The target is an Ig-like C2-type domain of human macrophage colony-stimulating factor 1 receptor.

Target sequence: AYLNLSSEQNLIQEVTVGEGLNLKVMVEAYPGLQGFNWTYLGPFSDHQPEPKLANATTKDTYRHTFTLSLPRLKPSEAGRYSFLARNPGGWRALTFELTLR

Starting nanobody, numbered sequentially rather than by an antibody scheme: QVQLQESGGGLVQAGGSLRLSCAASGSTSDIFVLGWYRQAPGKQRELVAHSILGDDMYYADSVKGRFTISRDNAKNTVYLQMNSLKPEDTAVYYCNAITFRGNFLGKRYWGQGTQVTVSS

Computed backbone of the complex, before any changes:
């Protein structure tokens, strides 16, 4: 079993309030995913933001791309975001940090 | 439902140490983040440290090298060892948990907080 998470994006990004932002995680998983989630870790809001989530499946076997969209970044949406996935091989997380300019 | 109870706060002189504990109870099997936040009077709540899946540790720059987060999964308890305390560490410290819920965003839970006061 394997579960690998990666991103073409820098995990630490400087971001500007009011701009759109997409975070993308590529997943290679065998066997297939049992579950996944995007989670806001803070610190600037106690509530999970209500982002638009988009998923895409690549043509490769057991490869998927997951996207978190923040179309108009608010100051309370800066901070850390984690993508969590699991399959029979275990749990893996990939964490982005968005710092305000 | 997850309930979090902090303990270990108190008054300590600068340079001293405290160890905070946070016990989680209820539906704890899906907790993937456990951590600590703090809030000083008149300031925004700030992340101090957290542990993702028990092995990915993050520390705020202001506490790095002085504070250590650890986790005892058998007791569903997270600890914050605070050394070399400074007056600016004075705050209410809150335990925080985030649970995994399938394909939905995780749910965040907070403790009631424990006061840490560092005198000069």

The structures and binding outcomes below are computed, so treat them as plausible estimates and not as measurements.

## Design 1

Q: What do p.Phe32Leu, p.Gly102Arg and p.Gly106Arg do to the starting binder? Its Phe32, in CDR1, rests on target Thr39 and Leu84, while both CDR3 glycines skim the surface around target Asn37.

A: The design is a better predicted binder and becomes the incumbent, the base for further edits. Binder Arg106 hydrogen-bonds to target Asn37, Gln48 and the backbones of Trp38 and Pro49. Binder Leu32 meets target Leu84 and Trp91, while binder Arg102 finds no lasting partner. The new polar bonds may help, but no edit is isolated.

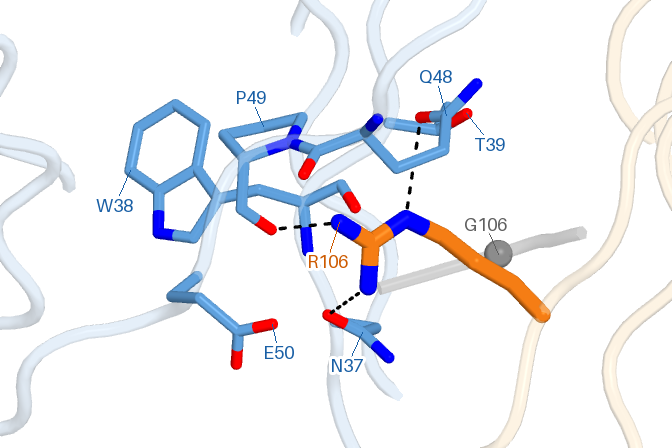
The edit p.Gly106Arg, old residue gray and new orange, with target residues including Asn37, Trp38 and Gln48 in blue. Here and below, any dashes link polar atoms that lie close in one sampled model; a bond that most other predictions lack is treated as absent in the text.

## Design 2

Q: How do p.Ile52Leu, p.Asp56Ser and p.Phe104Gln fare? In CDR2, Ile52 grazes the target's strands and Asp56 is unengaged. In CDR3, Phe104 covers target Gln34 and Gly35 and bonds through its backbone to Asn37.

A: They are predicted to be very damaging and are dropped. Binder Gln104 keeps none of those contacts, and the CDR2 positions gain nothing. Losing a hydrophobic side chain at 104 is the likeliest cause.

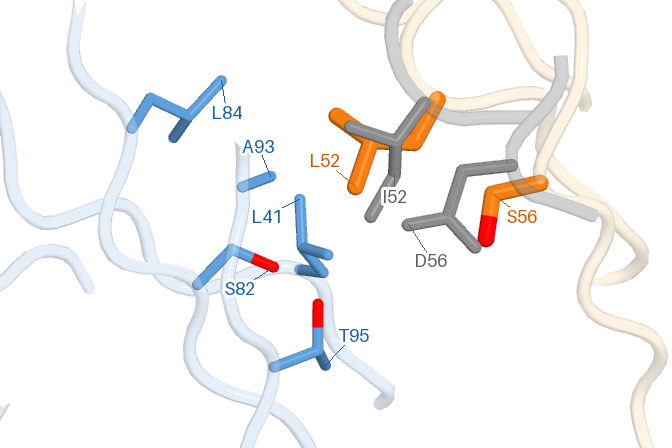
The edits p.Ile52Leu and p.Asp56Ser, with target Leu41, Ser82, Leu84, Ala93 and Thr95.

## Design 3

Q: What about p.Asp30Phe, p.Arg101Asp and p.Phe104Met? Binder Asp30 and Arg101 have no stable partners, and Phe104 lies over target Gln34 and Gly35.

A: This design is predicted to bind better, and all three edits carry forward. Binder Phe30 reaches target Leu84 and Trp91, which binder Leu32 releases. Binder Met104 spreads across target Gly35, Phe36, Leu84, Arg86 and Trp91, and binder Asp56 gains a salt bridge to target Arg80. Fuller coverage of the hydrophobic patch plausibly contributes.

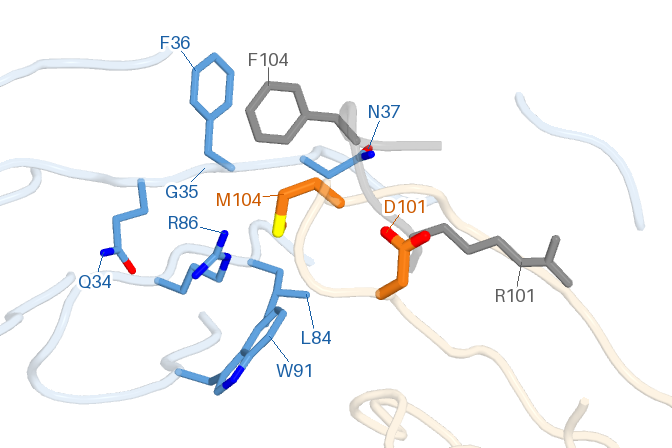
The edits p.Phe104Met and p.Arg101Asp, with target Gln34 through Asn37, Leu84, Arg86 and Trp91.

## Design 4

Q: Binder Arg102 hydrogen-bonds through its backbone to target Arg86. What happens when p.Arg102Glu reverses its charge?

A: The edit is predicted to be tolerated, without gain, so the incumbent stays. Glu102 keeps the same bond, which needs no particular side chain, and that may be why charge matters little here.

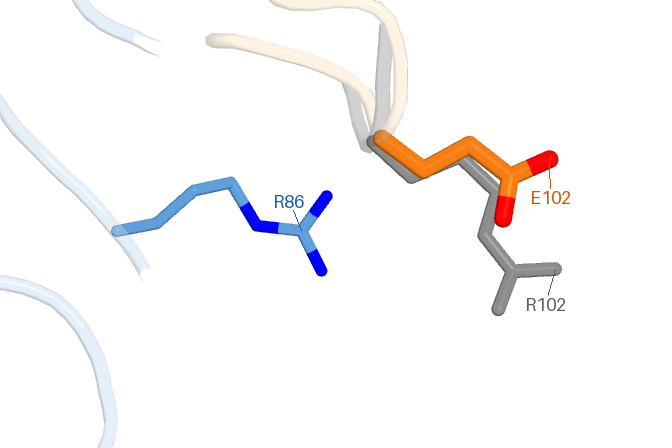
The edit p.Arg102Glu, with target Arg86.

## Design 5

Q: What follows from p.Phe30Val, p.Ile52Gly and p.Arg106Gln? Binder Phe30 touches target Leu84 and Trp91, Ile52 now touches target Leu41 and Thr95, and Arg106 hydrogen-bonds to target Asn37, Trp38 and Thr39.

A: The design is predicted to bind about equally well and is set aside. Binder Val30 keeps target Trp91, Gly52 loses contact, and Gln106 only brushes target Thr39. New contacts, from binder Ser29 to target Trp91 and binder Asp56 to target Thr95, may offset the losses.

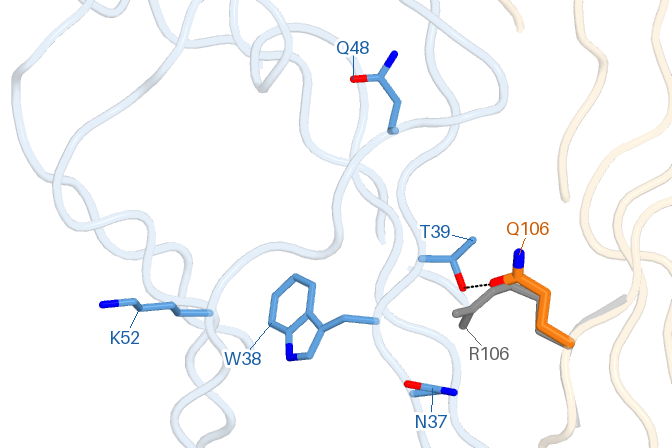
The edit p.Arg106Gln, with target Asn37, Trp38, Thr39, Gln48 and Lys52.

## Design 6

Q: How do p.Leu32Ile and p.Tyr58Met compare with the incumbent? Binder Leu32 sits loosely near target Leu84, and Tyr58, in CDR2, leans on target Arg80.

A: They make a poorer predicted binder and are discarded. Binder Met58 keeps target Arg80 and adds Thr95. Binder Ile32 takes up target Leu84 and Trp91 as binder Phe30 loses them, suggesting that the two CDR1 positions compete for one patch.

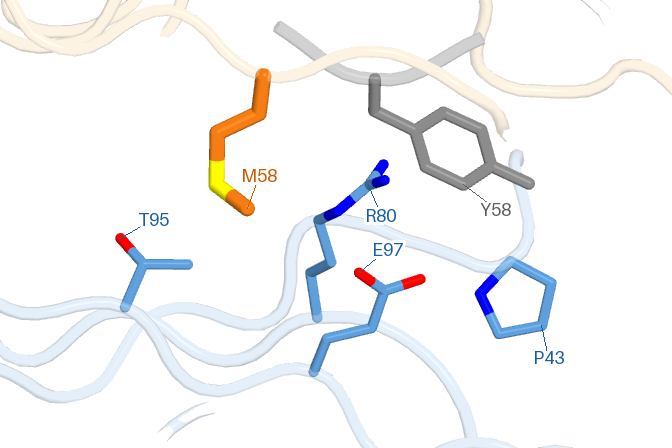
The edit p.Tyr58Met, with target Pro43, Arg80, Thr95 and Glu97.

## Design 7

Q: Binder Phe100, in CDR3, lies against target Asn37, Thr39, Leu84 and Trp91. What does p.Phe100Ile do alone?

A: The design is predicted to bind far worse, and phenylalanine stays. Ile100 holds target Leu84 and Trp91 but loses Asn37 and Thr39, and binder Val33 leaves target Leu41. A flat ring probably spans these strands in a way that a shorter, branched chain cannot.

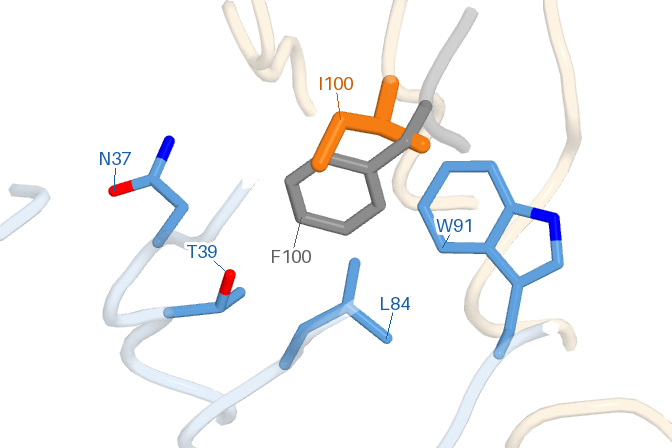
The edit p.Phe100Ile, with target Asn37, Thr39, Leu84 and Trp91.

## Design 8

Q: Binder Ile52 presses against target Leu41 and Thr95. What comes of removing one carbon with p.Ile52Val?

A: The edit is predicted to be advantageous and joins the incumbent. Val52 makes only light contact with target Leu41, Arg80, Ser82 and Thr95, while binder Tyr58 gains target Pro43. A smaller side chain may let CDR2 settle more comfortably, though the contacts do not clearly explain the gain.

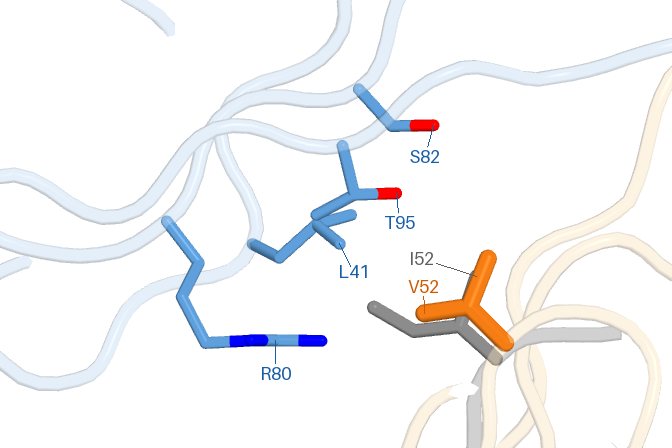
The edit p.Ile52Val, with target Leu41, Arg80, Ser82 and Thr95.

## Design 9

Q: What is the effect of p.Asp101Val with p.Arg106Met? Binder Asp101 grazes target Trp91. Binder Arg106 hydrogen-bonds to target Asn37 and Trp38 and lies along Thr39 and Gln48.

A: The pair is predicted to be damaging and is not kept. Binder Val101 still grazes target Trp91, but Met106 retains only target Gln48. Methionine cannot replace arginine's hydrogen bonds, which may matter on this polar surface, although either edit could be responsible.

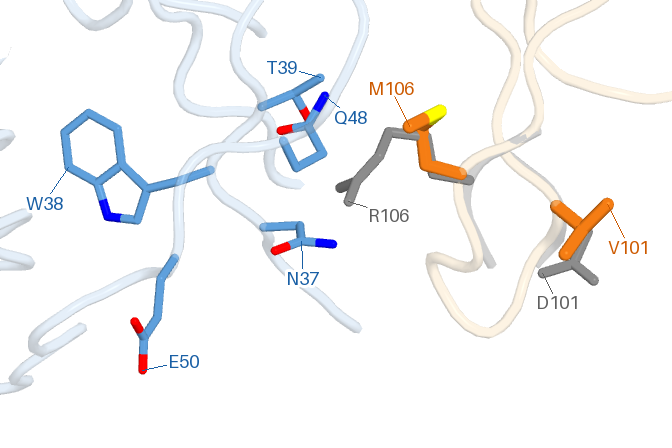
The edits p.Arg106Met and p.Asp101Val, with target Asn37, Trp38, Thr39, Gln48 and Glu50.

## Design 10

Q: Neither Gly54 in CDR2 nor Arg108 in CDR3 consistently touches the target in the incumbent. How do p.Gly54Asp and p.Arg108Asp fare?

A: The result is a better predicted binder and the new incumbent. Neither aspartate engages the target. Binder Arg106 gains a bond to the target's Tyr40 backbone and loses the one to Asn37. The added negative charge might act at a distance, but direct contacts offer no clear explanation.

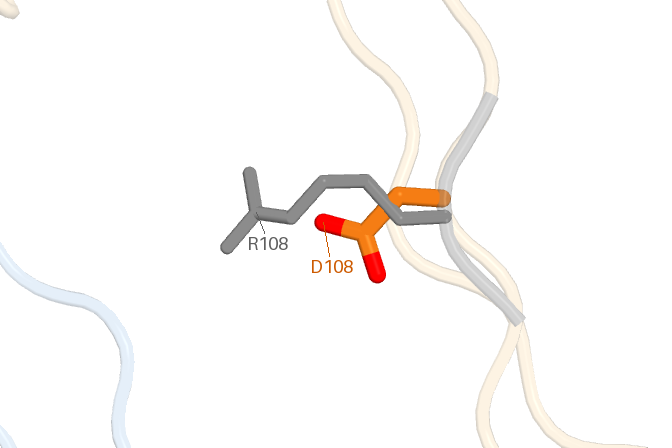
The edit p.Arg108Asp, with no target residue near enough to draw.

## Design 11

Q: What do p.Leu32Tyr and p.Arg102Ser change? Binder Leu32 skims target Thr39, Ser82 and Ala93, while Arg102 rests against target Arg86 and bonds to it through the backbone.

A: The design is predicted to bind worse, leaving the incumbent in place. Binder Tyr32 hydrogen-bonds to target Ser82 and touches Leu84, while binder Ser102 loses its bond. Binder Phe100 and Arg106 both lose contacts with target Thr39, so the bulky tyrosine may be disturbing CDR3.

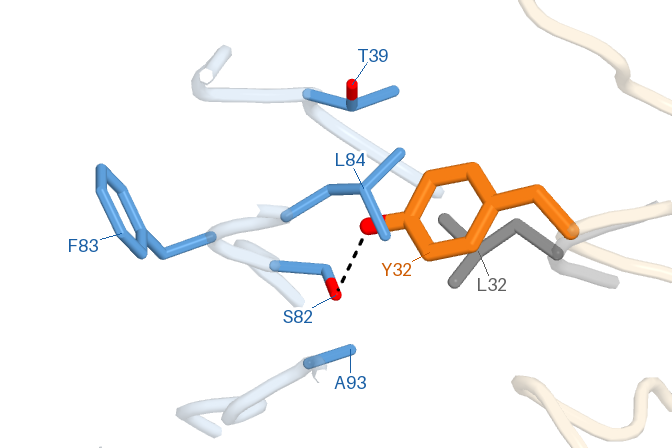
The edit p.Leu32Tyr, with target Thr39, Ser82, Phe83, Leu84 and Ala93.

## Design 12

Q: What about p.Met57Leu, p.Phe100Tyr and p.Met104Leu? Binder Met57 brushes target Arg80. Binder Phe100 and Met104 share target Leu84 and Trp91, and the methionine's backbone bonds to target Asn37.

A: This is a poorer predicted binder, so none is retained. Binder Leu57 changes little, Tyr100 adds a hydrogen bond to target Thr39, and Leu104 keeps its packing but loses the backbone bond. Burying a hydroxyl may cost more than the new bond repays, though the edits are not separated here.

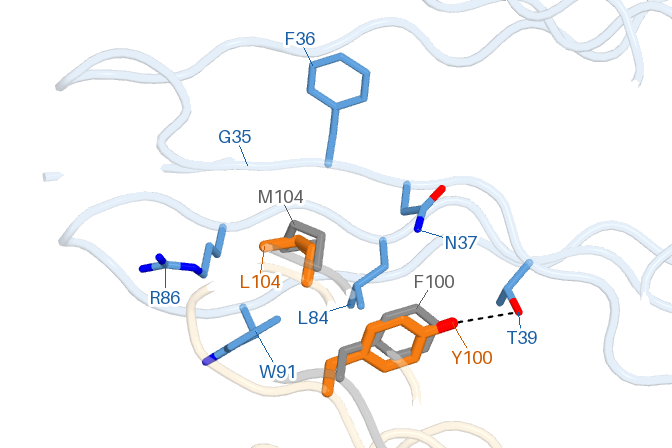
The edits p.Met104Leu and p.Phe100Tyr, with target residues including Asn37, Thr39, Leu84 and Trp91.

## Design 13

Q: Binder Phe30 sits on target Trp91. How does p.Phe30Met compare?

A: It is predicted to be tolerated, and the incumbent is unchanged. Met30 covers the same tryptophan, suggesting that this contact needs hydrophobic surface more than an aromatic ring.

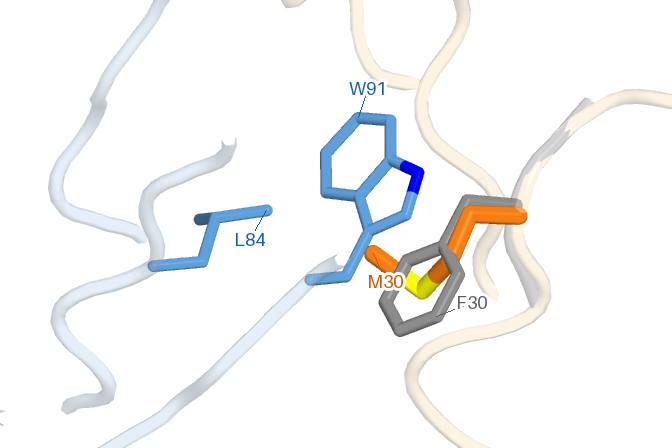
The edit p.Phe30Met, with target Leu84 and Trp91.

## Design 14

Q: What happens with p.Leu34Met in CDR1 and p.Asn103Gly and p.Leu105Arg in CDR3? None of the old residues holds a lasting contact with the target.

A: The design is predicted to bind much like the incumbent, which stays. The replacements are just as unengaged, which probably explains the lack of change.

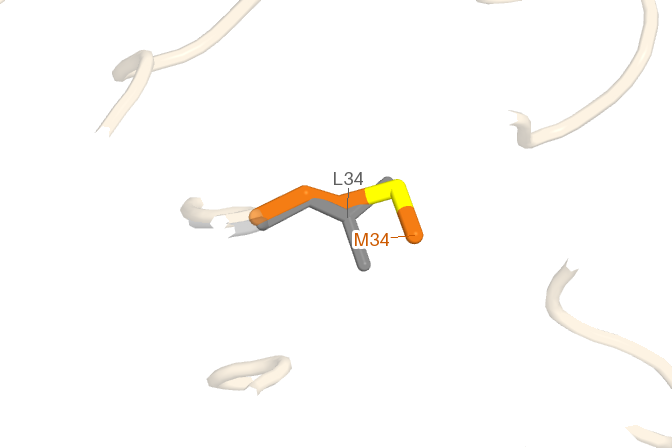
The edit p.Leu34Met, with no target residue in drawing range.

## Design 15

Q: How do p.Phe30Tyr, p.Leu32Ile and p.Asp101Val act together? Binder Phe30 covers target Trp91, binder Asp101 grazes it, and binder Leu32 lightly meets target Thr39, Ser82 and Ala93.

A: They are predicted to be damaging and are dropped. Binder Tyr30 keeps target Trp91, Ile32 moves onto target Leu84 and Trp91, and Val101 loses touch. Binder Arg102 and Met104 each lose a contact with target Arg86. As in design 6, Ile32 may crowd the hydrophobic patch, but Val101 has also appeared in a poorer design.

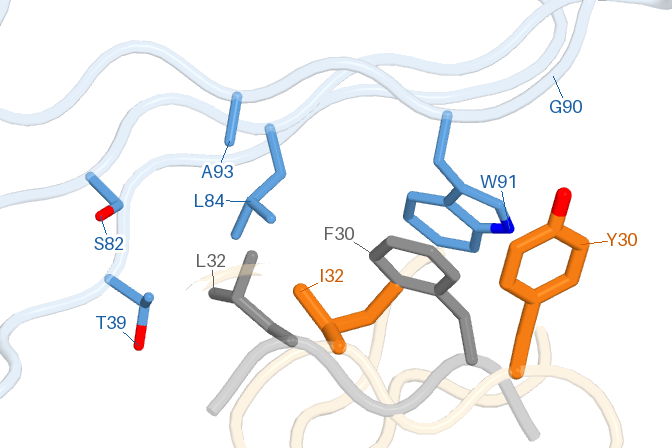
The edits p.Leu32Ile and p.Phe30Tyr, with target residues including Thr39, Leu84 and Trp91.

## Design 16

Q: What results from p.Ser29Asp, p.Leu53Gly and p.Arg102Ser? Binder Ser29 has no steady partner, Leu53 just reaches target Ala93, and Arg102 contacts target Arg86.

A: The set is predicted to be tolerated but is not adopted. Binder Asp29 and Gly53 stay clear of the target, and Ser102 preserves the backbone bond to target Arg86. The old side chains apparently contribute little, which points toward Tyr32 as the trouble in design 11.

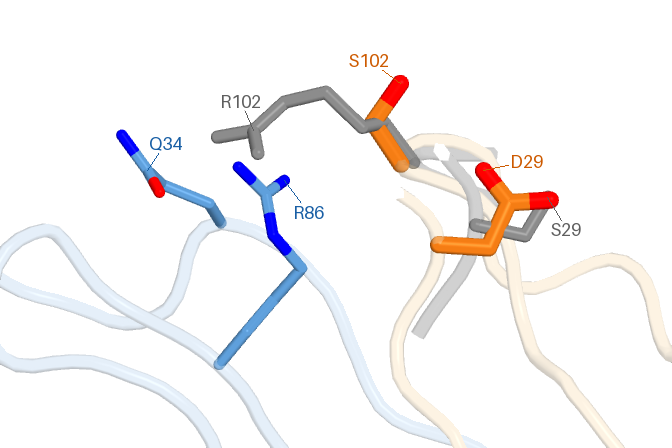
The edits p.Arg102Ser and p.Ser29Asp, with target Gln34 and Arg86.

## Design 17

Q: What do p.His50Asp and p.Phe100Gly do? Binder His50, in CDR2, touches target Leu41 and hydrogen-bonds to Arg80, while binder Phe100 spans target Thr39, Leu84 and Trp91.

A: They give a far poorer predicted binder and are discarded. Binder Asp50 forms a salt bridge with target Arg80, but binder Asp56 loses its own. Gly100 retains only a glancing contact with target Trp91. Given design 7, the missing ring probably accounts for much of the loss.

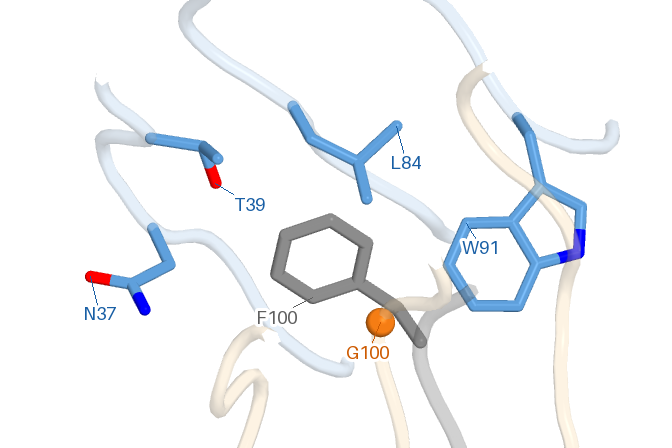
The edit p.Phe100Gly, with target Asn37, Thr39, Leu84 and Trp91.

## Design 18

Q: Binder Met104 covers target Gly35, Phe36, Leu84, Arg86 and Trp91, with a backbone bond to Asn37. What does p.Met104Leu do by itself?

A: The design is predicted to bind about as well, so methionine remains. Leu104 keeps the bond and most of the packing, trading target Arg86 for Asn37. A similar hydrophobic chain seems sufficient, so the loss in design 12 more likely involves its other edits.

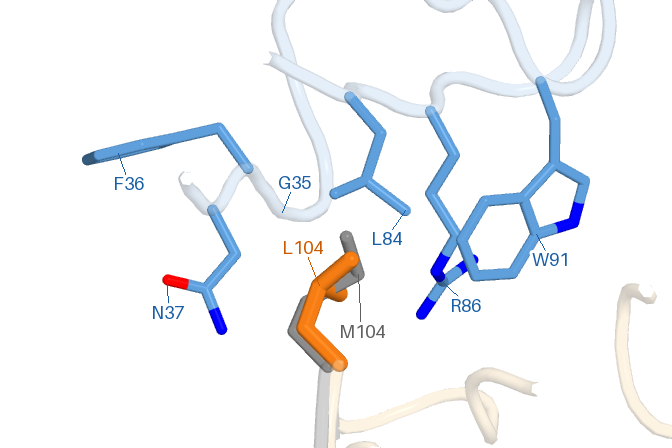
The edit p.Met104Leu, with target Gly35, Phe36, Asn37, Leu84, Arg86 and Trp91.

## Design 19

Q: How do p.Tyr58Phe, p.Arg102Gly and p.Arg106Leu fare? Binder Tyr58 touches target Pro43, Arg80 and Glu97. Binder Arg102 bonds to target Arg86, and Arg106 to target Thr39 and the Tyr40 backbone.

A: The design is predicted to bind far worse and is not kept. Binder Phe58 retains only target Arg80, Gly102 disengages, and Leu106 rests on target Thr39 without hydrogen bonds. The nanobody shifts, taking its Phe100 and Met104 off target Leu84. Lost polar anchors and a more flexible loop could both contribute.

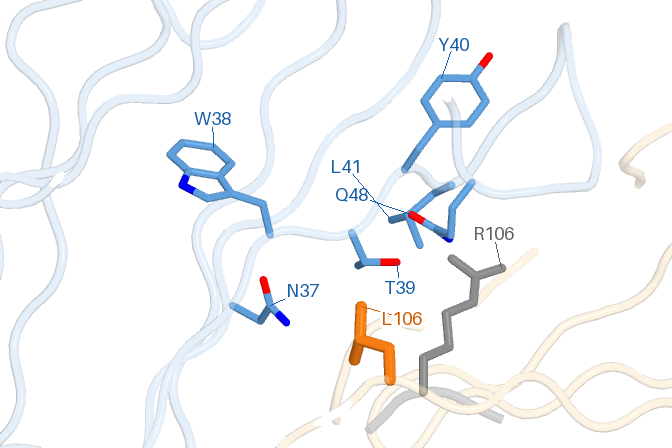
The edit p.Arg106Leu, with target Asn37 through Leu41 and Gln48.

## The final incumbent

Design 10 is the best overall, a far better predicted binder than the start, with a confidently modelled interface. It carries p.Asp30Phe, p.Phe32Leu, p.Ile52Val, p.Gly54Asp, p.Arg101Asp, p.Gly102Arg, p.Phe104Met, p.Gly106Arg and p.Arg108Asp.

Final sequence: QVQLQESGGGLVQAGGSLRLSCAASGSTSFILVLGWYRQAPGKQRELVAHSVLDDDMYYADSVKGRFTISRDNAKNTVYLQMNSLKPEDTAVYYCNAITFDRNMLRKDYWGQGTQVTVSS

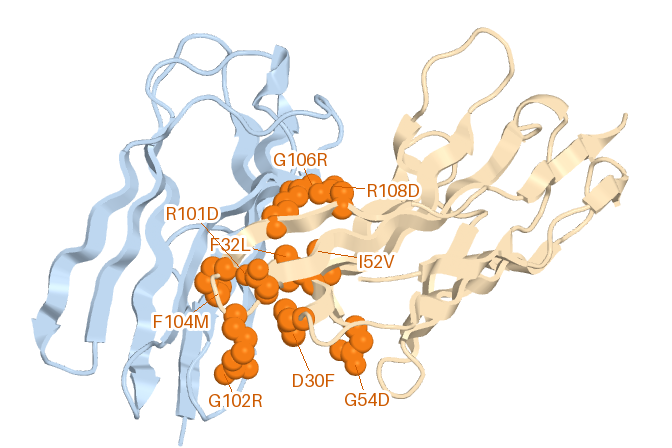
The final complex, with the target pale blue, the binder pale orange and side chains that differ from the start as orange spheres.

## What this target wants

The predictions favor hydrophobic cover over target Leu84 and Trp91. Binder Phe100 is the clearest requirement, as every design that replaces it fares worse. Methionine or leucine suits binder position 104, and phenylalanine or methionine suits position 30.

Around that patch, they favor polar partners. Binder Arg106 bonds to the target strand bearing Thr39, binder His50, Asp56 and Tyr58 surround target Arg80, and binder Arg45 pairs with target Asp46. Binder Val33 and Leu47 add cover over target Leu41 and Pro43. Valine is preferred to isoleucine at binder position 52, the aspartates at 54 and 108 are favored as a pair, and 102 accepts either charge.

On the weaker evidence of combined edits, the binder should avoid isoleucine or tyrosine at 32, valine at 101, glutamine at 104 and nonpolar replacements at 106. A new hydrogen bond or salt bridge does not ensure better predicted binding, especially when the packing of binder Phe100 is disturbed.